Our target was bL27c, a protein of the large ribosomal subunit. The site lay across short strands and their adjoining loops, where aromatic and aliphatic side chains mix with glycines and lysines.

The target sequence: MAHKKGSGSTKNGRDSRSKRLGIKKYGGQTVKSGNIIIRQRGMKFKAGLNTKSGKDDTLFATANGIVFFKKRKNKPTTVDIILS

The starting antibody Fv: VH: EVQLQESGPSLVKPSQTLSLTCSVTGDSVDSDQWSWIRKFPGNKLEYMGYIAVFDYLSYHPSLKSRISITRDTSKNQYYLQLNSVTTEDTATYYCARFYPDYWGQGTSVTVSS VL: DIVLTQSPATLSVTPGDSVSLSCRASQSEISLKHWYQQKSHESPRLLIKYASTLESGIPSRFSGSGSGTDFTLSINSVETEDFGMYFCQQLSNSIMTFGGGTKLEIK

Structure prediction before any mutation:
């Protein structure tokens, strides 16, 4: 599991937000439309093909398929869904 | 053009650890997903595992207790370790980029006394 | 575990024949659905990706079709360089599996 742990610093329930952030689906994992891929604060990861961001910067799948992360030099990592 | 090349011993004794290296050019080992696949005598292909972005690992369930895949981004290489080998691990071993779409040439490994 | 069953195991043909190779999955929730060719002493070569998309550089006599659990590789007018092994492949829940292979050989 290669995501950063959430911060141990907490103020009233904020600890649960930190504990819940992170990558929920990794490259090669199967998803269905609506599945959450990443819970994040800010746009550390960008939505790519067949993904969208919500109001809280959560990235979710908009189609069924396979999660694919594309890491690029000096750019945010993007998350695509490869259709099945 | 992505190129992959396997290296390592061609002969390993039973109960020892098989260690192989895949050297990659034309892409970064930390920017995609990188697999190990082997072909047994009799032309059967077996997916062994892959390492993906952020060190996510997937291992074939039958190998889970004895396989390790790691990478070194400074050398642009990734590695296979397979512990406690038996003669049944005799195969041609391939490294390959996700899908897979690019394959190495393969390296023949015999497990024998 | 998802099993891919390829049929036939061996297909003996004369150059010029048109053929179809079958791959059937034990479950329907599979992805990728690629086809590979492997000739003696060579690495596998990707022919068809996503069941039906021809890989760049692959001759147009190769095609793929199918949906769900069944997908097919077709070769229209087999050429002598086409003889060898053919494998189907899928990915589900981070685990890849390959079919047992179909050997295409000269009659």
């Amino acid at each position: 599991m290669a995501h950063k742990k959430g911060s141990g610093s907490t103020k009233n329930g904020r600890d649960s937000r930190s504990k819940r952030l992170g990558i929920k689906k990794y490259g090669g994992q199967t998803v269905k439309s609506g599945n959450i891929i990443i819970r994040q604060r800010g746009m550390k990861f960008k939505a790519g093909l067949n993904t969208k961001s919500g109001k809280d910067d959560t990235l979710f799948a908009t189609a069924n398929g396979i999660v694919f992360f594309k890491k690029r030099k000096n750019k945010p990592t993007t998350v695509d869904i490869i259709l099945s | 053009e992505v190129q992959l090349q396997e290296s390592g011993p061609s002969l390993v004794k039973p109960s020892q650890t098989l260690s192989l290296t895949c050297s990659v050019t034309g892409d970064s080992v930390d920017s995609d997903q990188w697999s190990w696949i082997r072909k047994f005598p009799g032309n059967k292909l077996e997916y062994m595992g892959y390492i993906a972005v952020f060190d996510y690992l997937s291992y074939h369930p039958s190998l889970k207790s004895r396989i390790s895949i790691t990478r070194d981004t400074s050398k642009n290489q990734y590695y296979l370790q397979l512990n406690s080998v038996t003669t049944e691990d005799t195969a041609t071993y391939y490294c390959a980029r996700f899908y897979p779409d690019y394959w190495g040439q393969g390296t023949s490994v015999t497990v024998s006394s | 575990d998802i099993v891919l069953t390829q049929s036939p195991a061996t297909l003996s043909v004369t150059p010029g024949d048109s053929v179809s190779l079958s791959c059937r999955a034990s479950q329907s929730e599979i992805s990728l659905k690629h086809w590979y060719q492997q000739k003696s002493h060579e690495s596998p070569r990707l022919l068809i990706k996503y069941a039906s998309t021809l890989e760049s550089g692959i001759p147009s006599r190769f095609s793929g079709s199918g949906s769900g659990t069944d997908f097919t590789l077709s070769i229209n007018s087999v050429e002598t360089e086409d003889f060898g092994m053919y494998f189907c492949q899928q990915l589900s829940n981070s685990i890849m599996t390959f079919g047992g292979g179909t050997k295409l050989e000269i009659k």

Every structure and binding effect here is a computed estimate, and none has been tested experimentally. Numbering runs sequentially along each chain, without an antibody scheme. Binder residues carry a VH or VL label, and unlabeled residues belong to the target. Each variant was built on, and compared with, the best design so far, which I'll call the template.

## VH F98M

The complex with VH F98M was likely no tighter or looser than with the template. The ring in CDR-H3 had rested against Phe68, whereas methionine found no steady partner, and VH Tyr99 left Ile82. New contacts may have compensated: VL Leu32 reached Phe68, VH Phe54 met Tyr26, and VH Gln33 hydrogen-bonded to the Gly28 backbone. The template stayed.

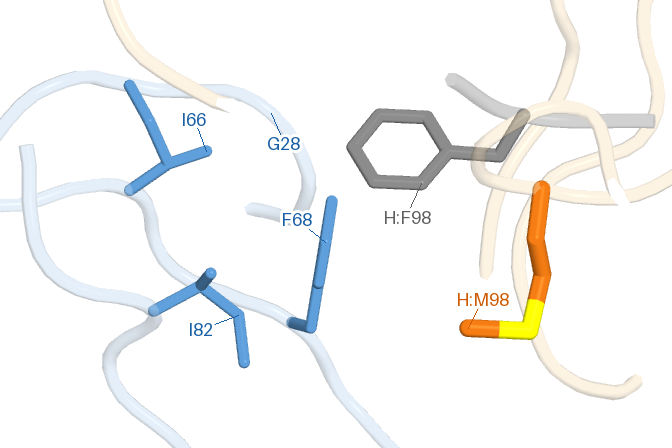
VH F98M near Phe68 and Ile82, with the old side chain gray, the new one orange and target residues blue. Dashes in these pictures mark polar contacts in a single prediction; a bond that most other predictions lack is treated as absent in the text.

## VH Y56L with VL I30L

With VH Y56L/VL I30L, predicted binding went down sharply. VH Tyr56 had lain against Tyr26 and Gln29, while VL Ile30 only grazed Ser84. The variant could not be placed reliably, so losing the aromatic ring is a plausible but unproven cause.

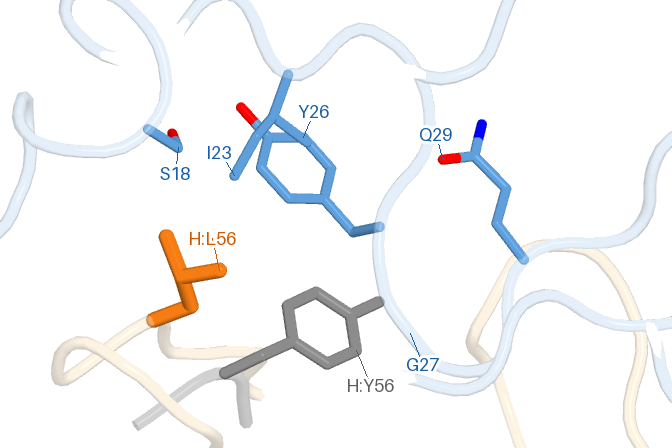
VH Y56L beside Ile23, Tyr26 and Gln29.

## VH Q33F

Think of VH Q33F as a predicted upgrade to binding. This CDR-H1 glutamine had packed against Gly27, and phenylalanine extended that contact to Gly28 and Phe68. Glycines leave their backbone exposed, which probably suited a flat ring. This variant became the template.

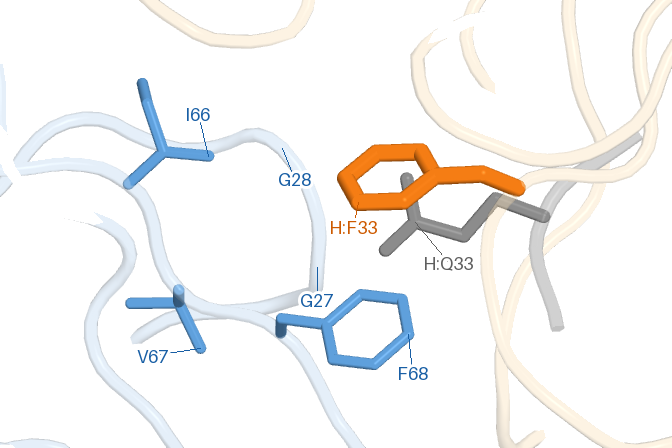
VH Q33F beside Gly27, Gly28 and Phe68.

## VH V53L

With VH V53L, the binder likely ranked above the template. In CDR-H2, valine had touched Phe69 and Lys71. Leucine kept only Phe69, and VH Ser31 also lost Lys71, so the contacts don't explain the gain. The swap was carried forward.

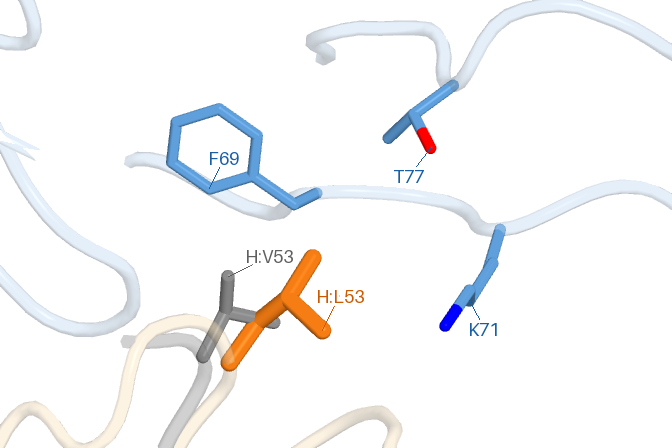
VH V53L near Phe69 and Lys71, with the old binder laid onto the new pose.

## VH F33Q

In silico, VH F33Q lowered affinity. Restoring glutamine kept Gly27 but gave up Gly28 and Phe68. The pose shifted, VH Asp32 left Phe68, and hydrogen bonds from VH Asp30 to Lys71 and VL Asn93 to Thr30 disappeared. The ring apparently helped seat both chains, and it stayed.

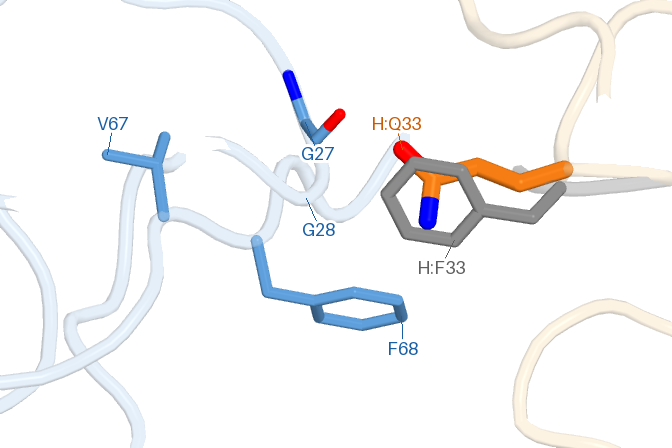
VH F33Q near Gly27, Gly28 and Phe68.

## VL L32G/Y50H

The complex with VL L32G/Y50H was likely looser than with the template. VL Leu32 had packed against Ile66, and glycine held no lasting contact. Histidine in CDR-L2 still met Ile82, as tyrosine had. Reduced hydrophobic cover may explain the decline, though neither swap was tried alone.

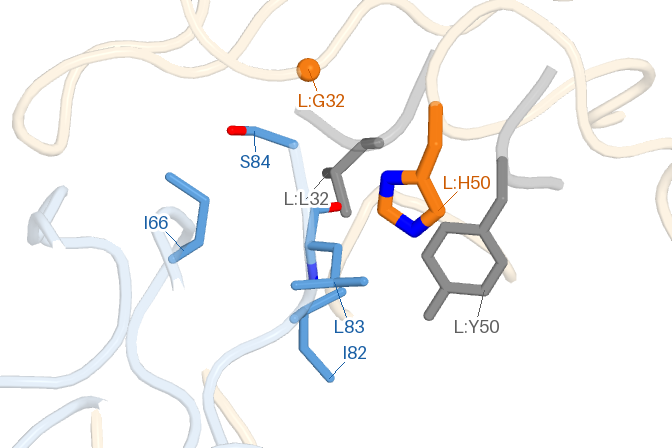
VL L32G/Y50H near Ile66, Ile82 and Ser84.

## VH Y99H with VL S94D

Predicted binding fell steeply with VH Y99H/VL S94D. VH Tyr99 had packed against Ile82, and VL Ser94 had hydrogen-bonded to the backbone of Gly28 and Gln29. The variant had no dependable pose. Aspartate cannot donate a side-chain hydrogen bond as serine does, but either swap could have been responsible.

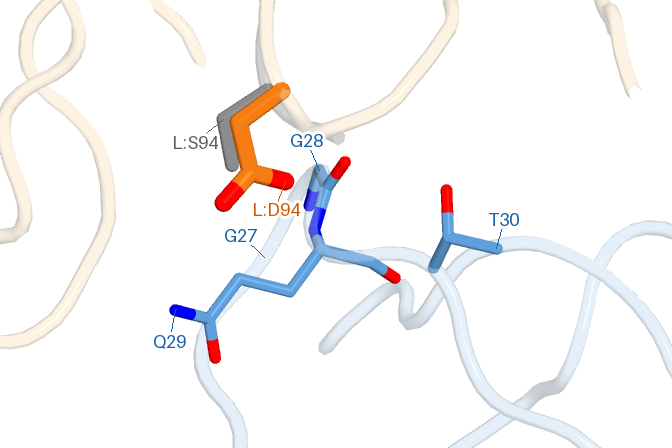
VL S94D near Gly28 and Gln29, with the variant laid onto the earlier design's pose.

## VH D32E with VL S92Y

VH D32E/VL S92Y came out as a modeled upgrade. VH Asp32 had simply packed against Phe68. Glutamate, one carbon longer, packed against Phe68 and Phe69 and hydrogen-bonded to the backbone of Gly27 and Phe69. In CDR-L3, tyrosine settled against Thr30, which serine had only brushed.

The pose shifted, bringing VL Ile30 onto Thr30, Lys32 and Asn64. Meanwhile VH Phe33 left Phe68, VL Ser31 loosened from Ile66, and VH Asp30 lost its backbone bond to Lys71. Both swaps entered the template, their separate shares unresolved.

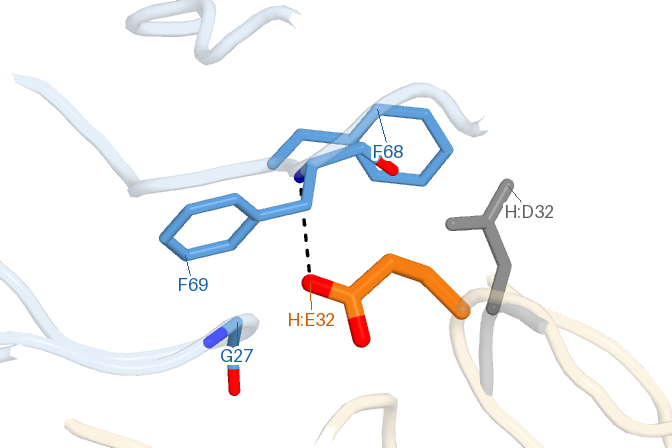
VH D32E beside Gly27, Phe68 and Phe69.

## VH E32R/Y56F

With VH E32R/Y56F, the binder likely ranked far below the template. Arginine kept none of the glutamate's contacts. Phenylalanine still packed against Tyr26 and Gln29 but, lacking the hydroxyl, lost the hydrogen bond to Gln29. Both swaps removed polar anchors, so both may have contributed.

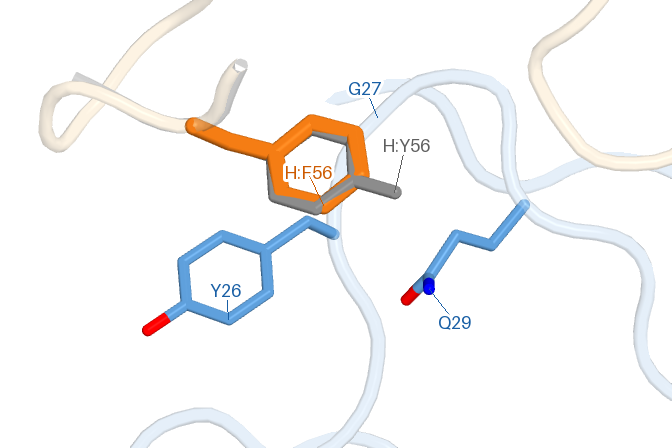
VH Y56F beside Tyr26 and Gln29.

## VH E32K

In silico, VH E32K reduced affinity. Lysine made no stable contact where glutamate had bonded to Gly27 and Phe69. VH Leu53 also lost Lys71, and VH Tyr56 its bond to Gln29. A carboxylate can accept hydrogen bonds from backbone amides and lysine cannot, which probably mattered here.

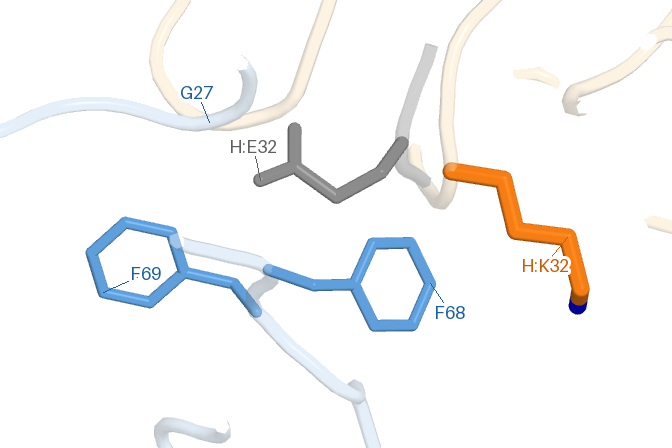
VH E32K near Gly27, Phe68 and Phe69.

## VH F33Q on the current template

The complex with VH F33Q was likely much looser than with the template. Glutamine only skimmed Gly27 and Phe69, where the ring had covered Gly27 and Gly28. Next door, VH Glu32 lost its backbone bonds and its packing on Phe68. The ring may therefore have positioned the glutamate, which would explain the heavier penalty this time.

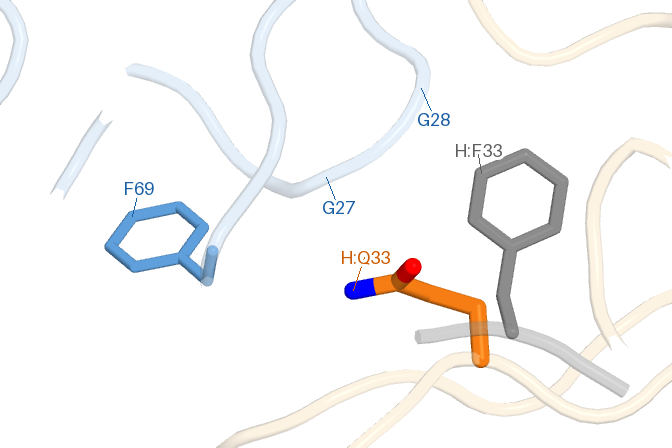
VH F33Q near Gly27, Gly28 and Phe69.

## VH Y56G with VL I30L

With VH Y56G/VL I30L, computed binding dropped a long way. Glycine barely reached Tyr26 and abandoned Gln29. Leucine kept Thr30 and Asn64 but lost the isoleucine's contacts with Lys32 and Gly65. Both chains gave up packing, and the cost cannot be assigned to either swap.

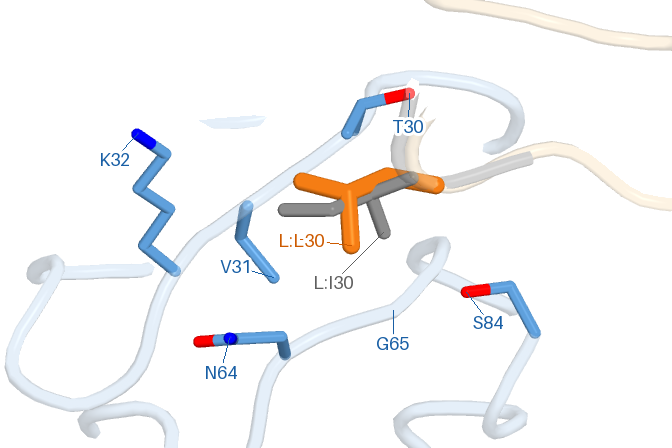
VL I30L near Thr30, Lys32, Asn64 and Gly65.

## VH E32K with VL Y92S

Think of VH E32K/VL Y92S as a large predicted downgrade. Lysine touched Phe68 but made none of the glutamate's backbone bonds. Serine scarcely met Thr30, and VL Ile30 slipped off Thr30 and Lys32. Since VH E32K alone had cost less, VL Tyr92 probably helped in its own right, perhaps by steadying VL Ile30.

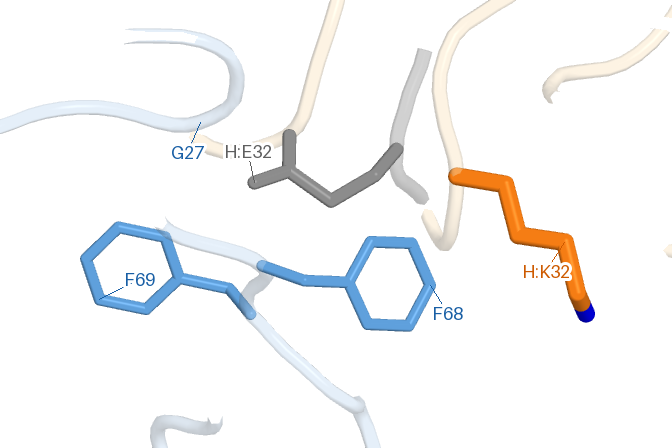
VH E32K beside Gly27, Phe68 and Phe69.

## VL L91G/N93K

With VL L91G/N93K, the binder was predicted to rank well beneath the template. VL Leu91 had only grazed Gly28 and Ile66, but VL Asn93 had packed against Thr30 and hydrogen-bonded to it. Both replacements merely brushed Thr30, and VL Tyr92 lost its hold there too. Lost hydrogen bonds, a more flexible CDR-L3, or both could explain this.

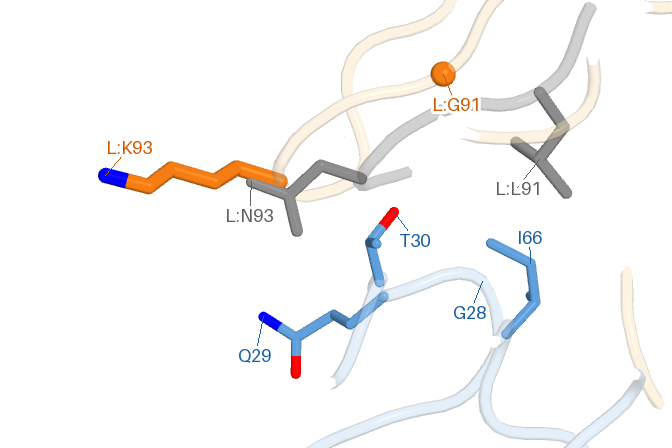
VL L91G/N93K near Gly28, Thr30 and Ile66.

## VH F98V with VL S31P

In silico, VH F98V/VL S31P cut affinity severely. VH Phe98 had spanned Phe68 and Ile82, while VL Ser31 lay lightly against Ile66 and Ser84. No trustworthy pose emerged. Valine may have been too short, or proline may have distorted CDR-L1. The earlier tolerance of methionine cautions against blaming ring loss alone.

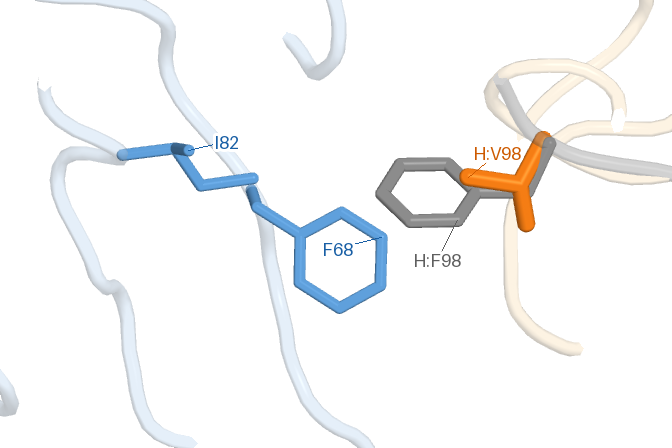
VH F98V near Phe68 and Ile82, with the variant laid onto the earlier design's pose.

## VH E32H with VL I30P

The complex with VH E32H/VL I30P was likely far looser than with the template. Histidine retained none of the glutamate's contacts. Proline only skimmed the surface around Thr30, Asn64 and Gly65, where isoleucine had packed, and lost Lys32. Weakened anchoring on both chains probably added up, and the template stayed.

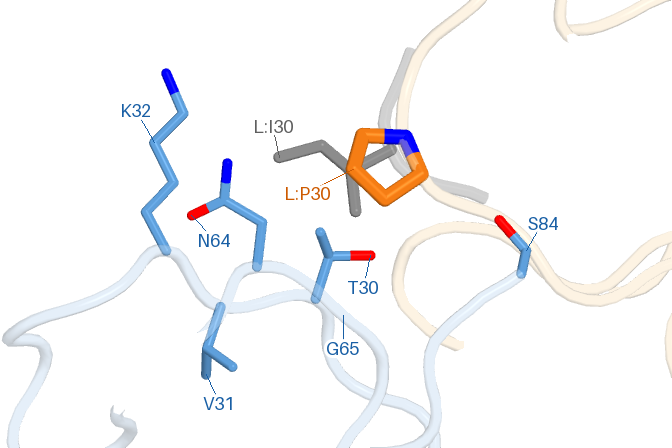
VL I30P near Thr30, Lys32, Asn64 and Gly65.

## The resulting design

The best design carried VH D32E/Q33F/V53L and VL S92Y. It had a confidently modeled interface and was predicted to bind far better than the start.

Its sequence: VH: EVQLQESGPSLVKPSQTLSLTCSVTGDSVDSEFWSWIRKFPGNKLEYMGYIALFDYLSYHPSLKSRISITRDTSKNQYYLQLNSVTTEDTATYYCARFYPDYWGQGTSVTVSS VL: DIVLTQSPATLSVTPGDSVSLSCRASQSEISLKHWYQQKSHESPRLLIKYASTLESGIPSRFSGSGSGTDFTLSINSVETEDFGMYFCQQLYNSIMTFGGGTKLEIK

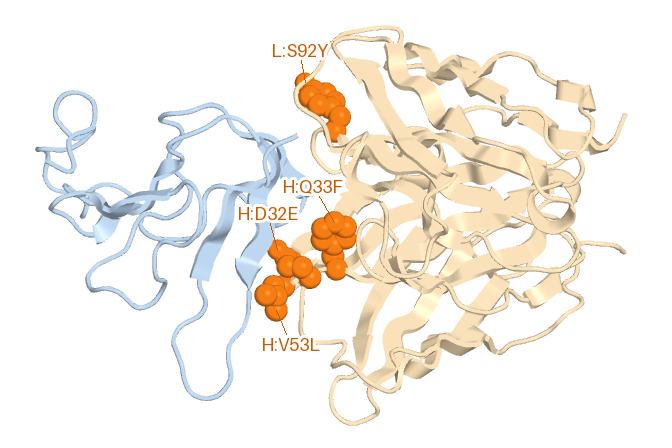
The final complex, with the target pale blue, the binder pale orange and side chains that differ from the start as orange spheres.

So what does this target want? The predictions most clearly favor an aromatic ring at VH 33 over Gly27 and Gly28, beside a glutamate at VH 32 that reaches the backbone of Gly27 and Phe69. They also favor leucine at VH 53 against Phe69, and tyrosine at VL 92 against Thr30.

With less certainty, since these changed only in pairs, they favor keeping VH Tyr56 at Tyr26 and Gln29, hydrophobic VL Ile30 and VL Leu32 in CDR-L1, and the small polar VL Asn93 and VL Ser94 along the Gly28 to Thr30 strand. VH 98 accepted phenylalanine or methionine in the starting design. VH Phe54's hydrophobic packing and VH Asp30's salt bridge to Lys71 also supported the modeled interface, but were never varied.

The predictions argue against lysine at VH 32, and probably arginine or histidine, and against glutamine at VH 33. They also suggest caution with glycine or proline in the contacting loops.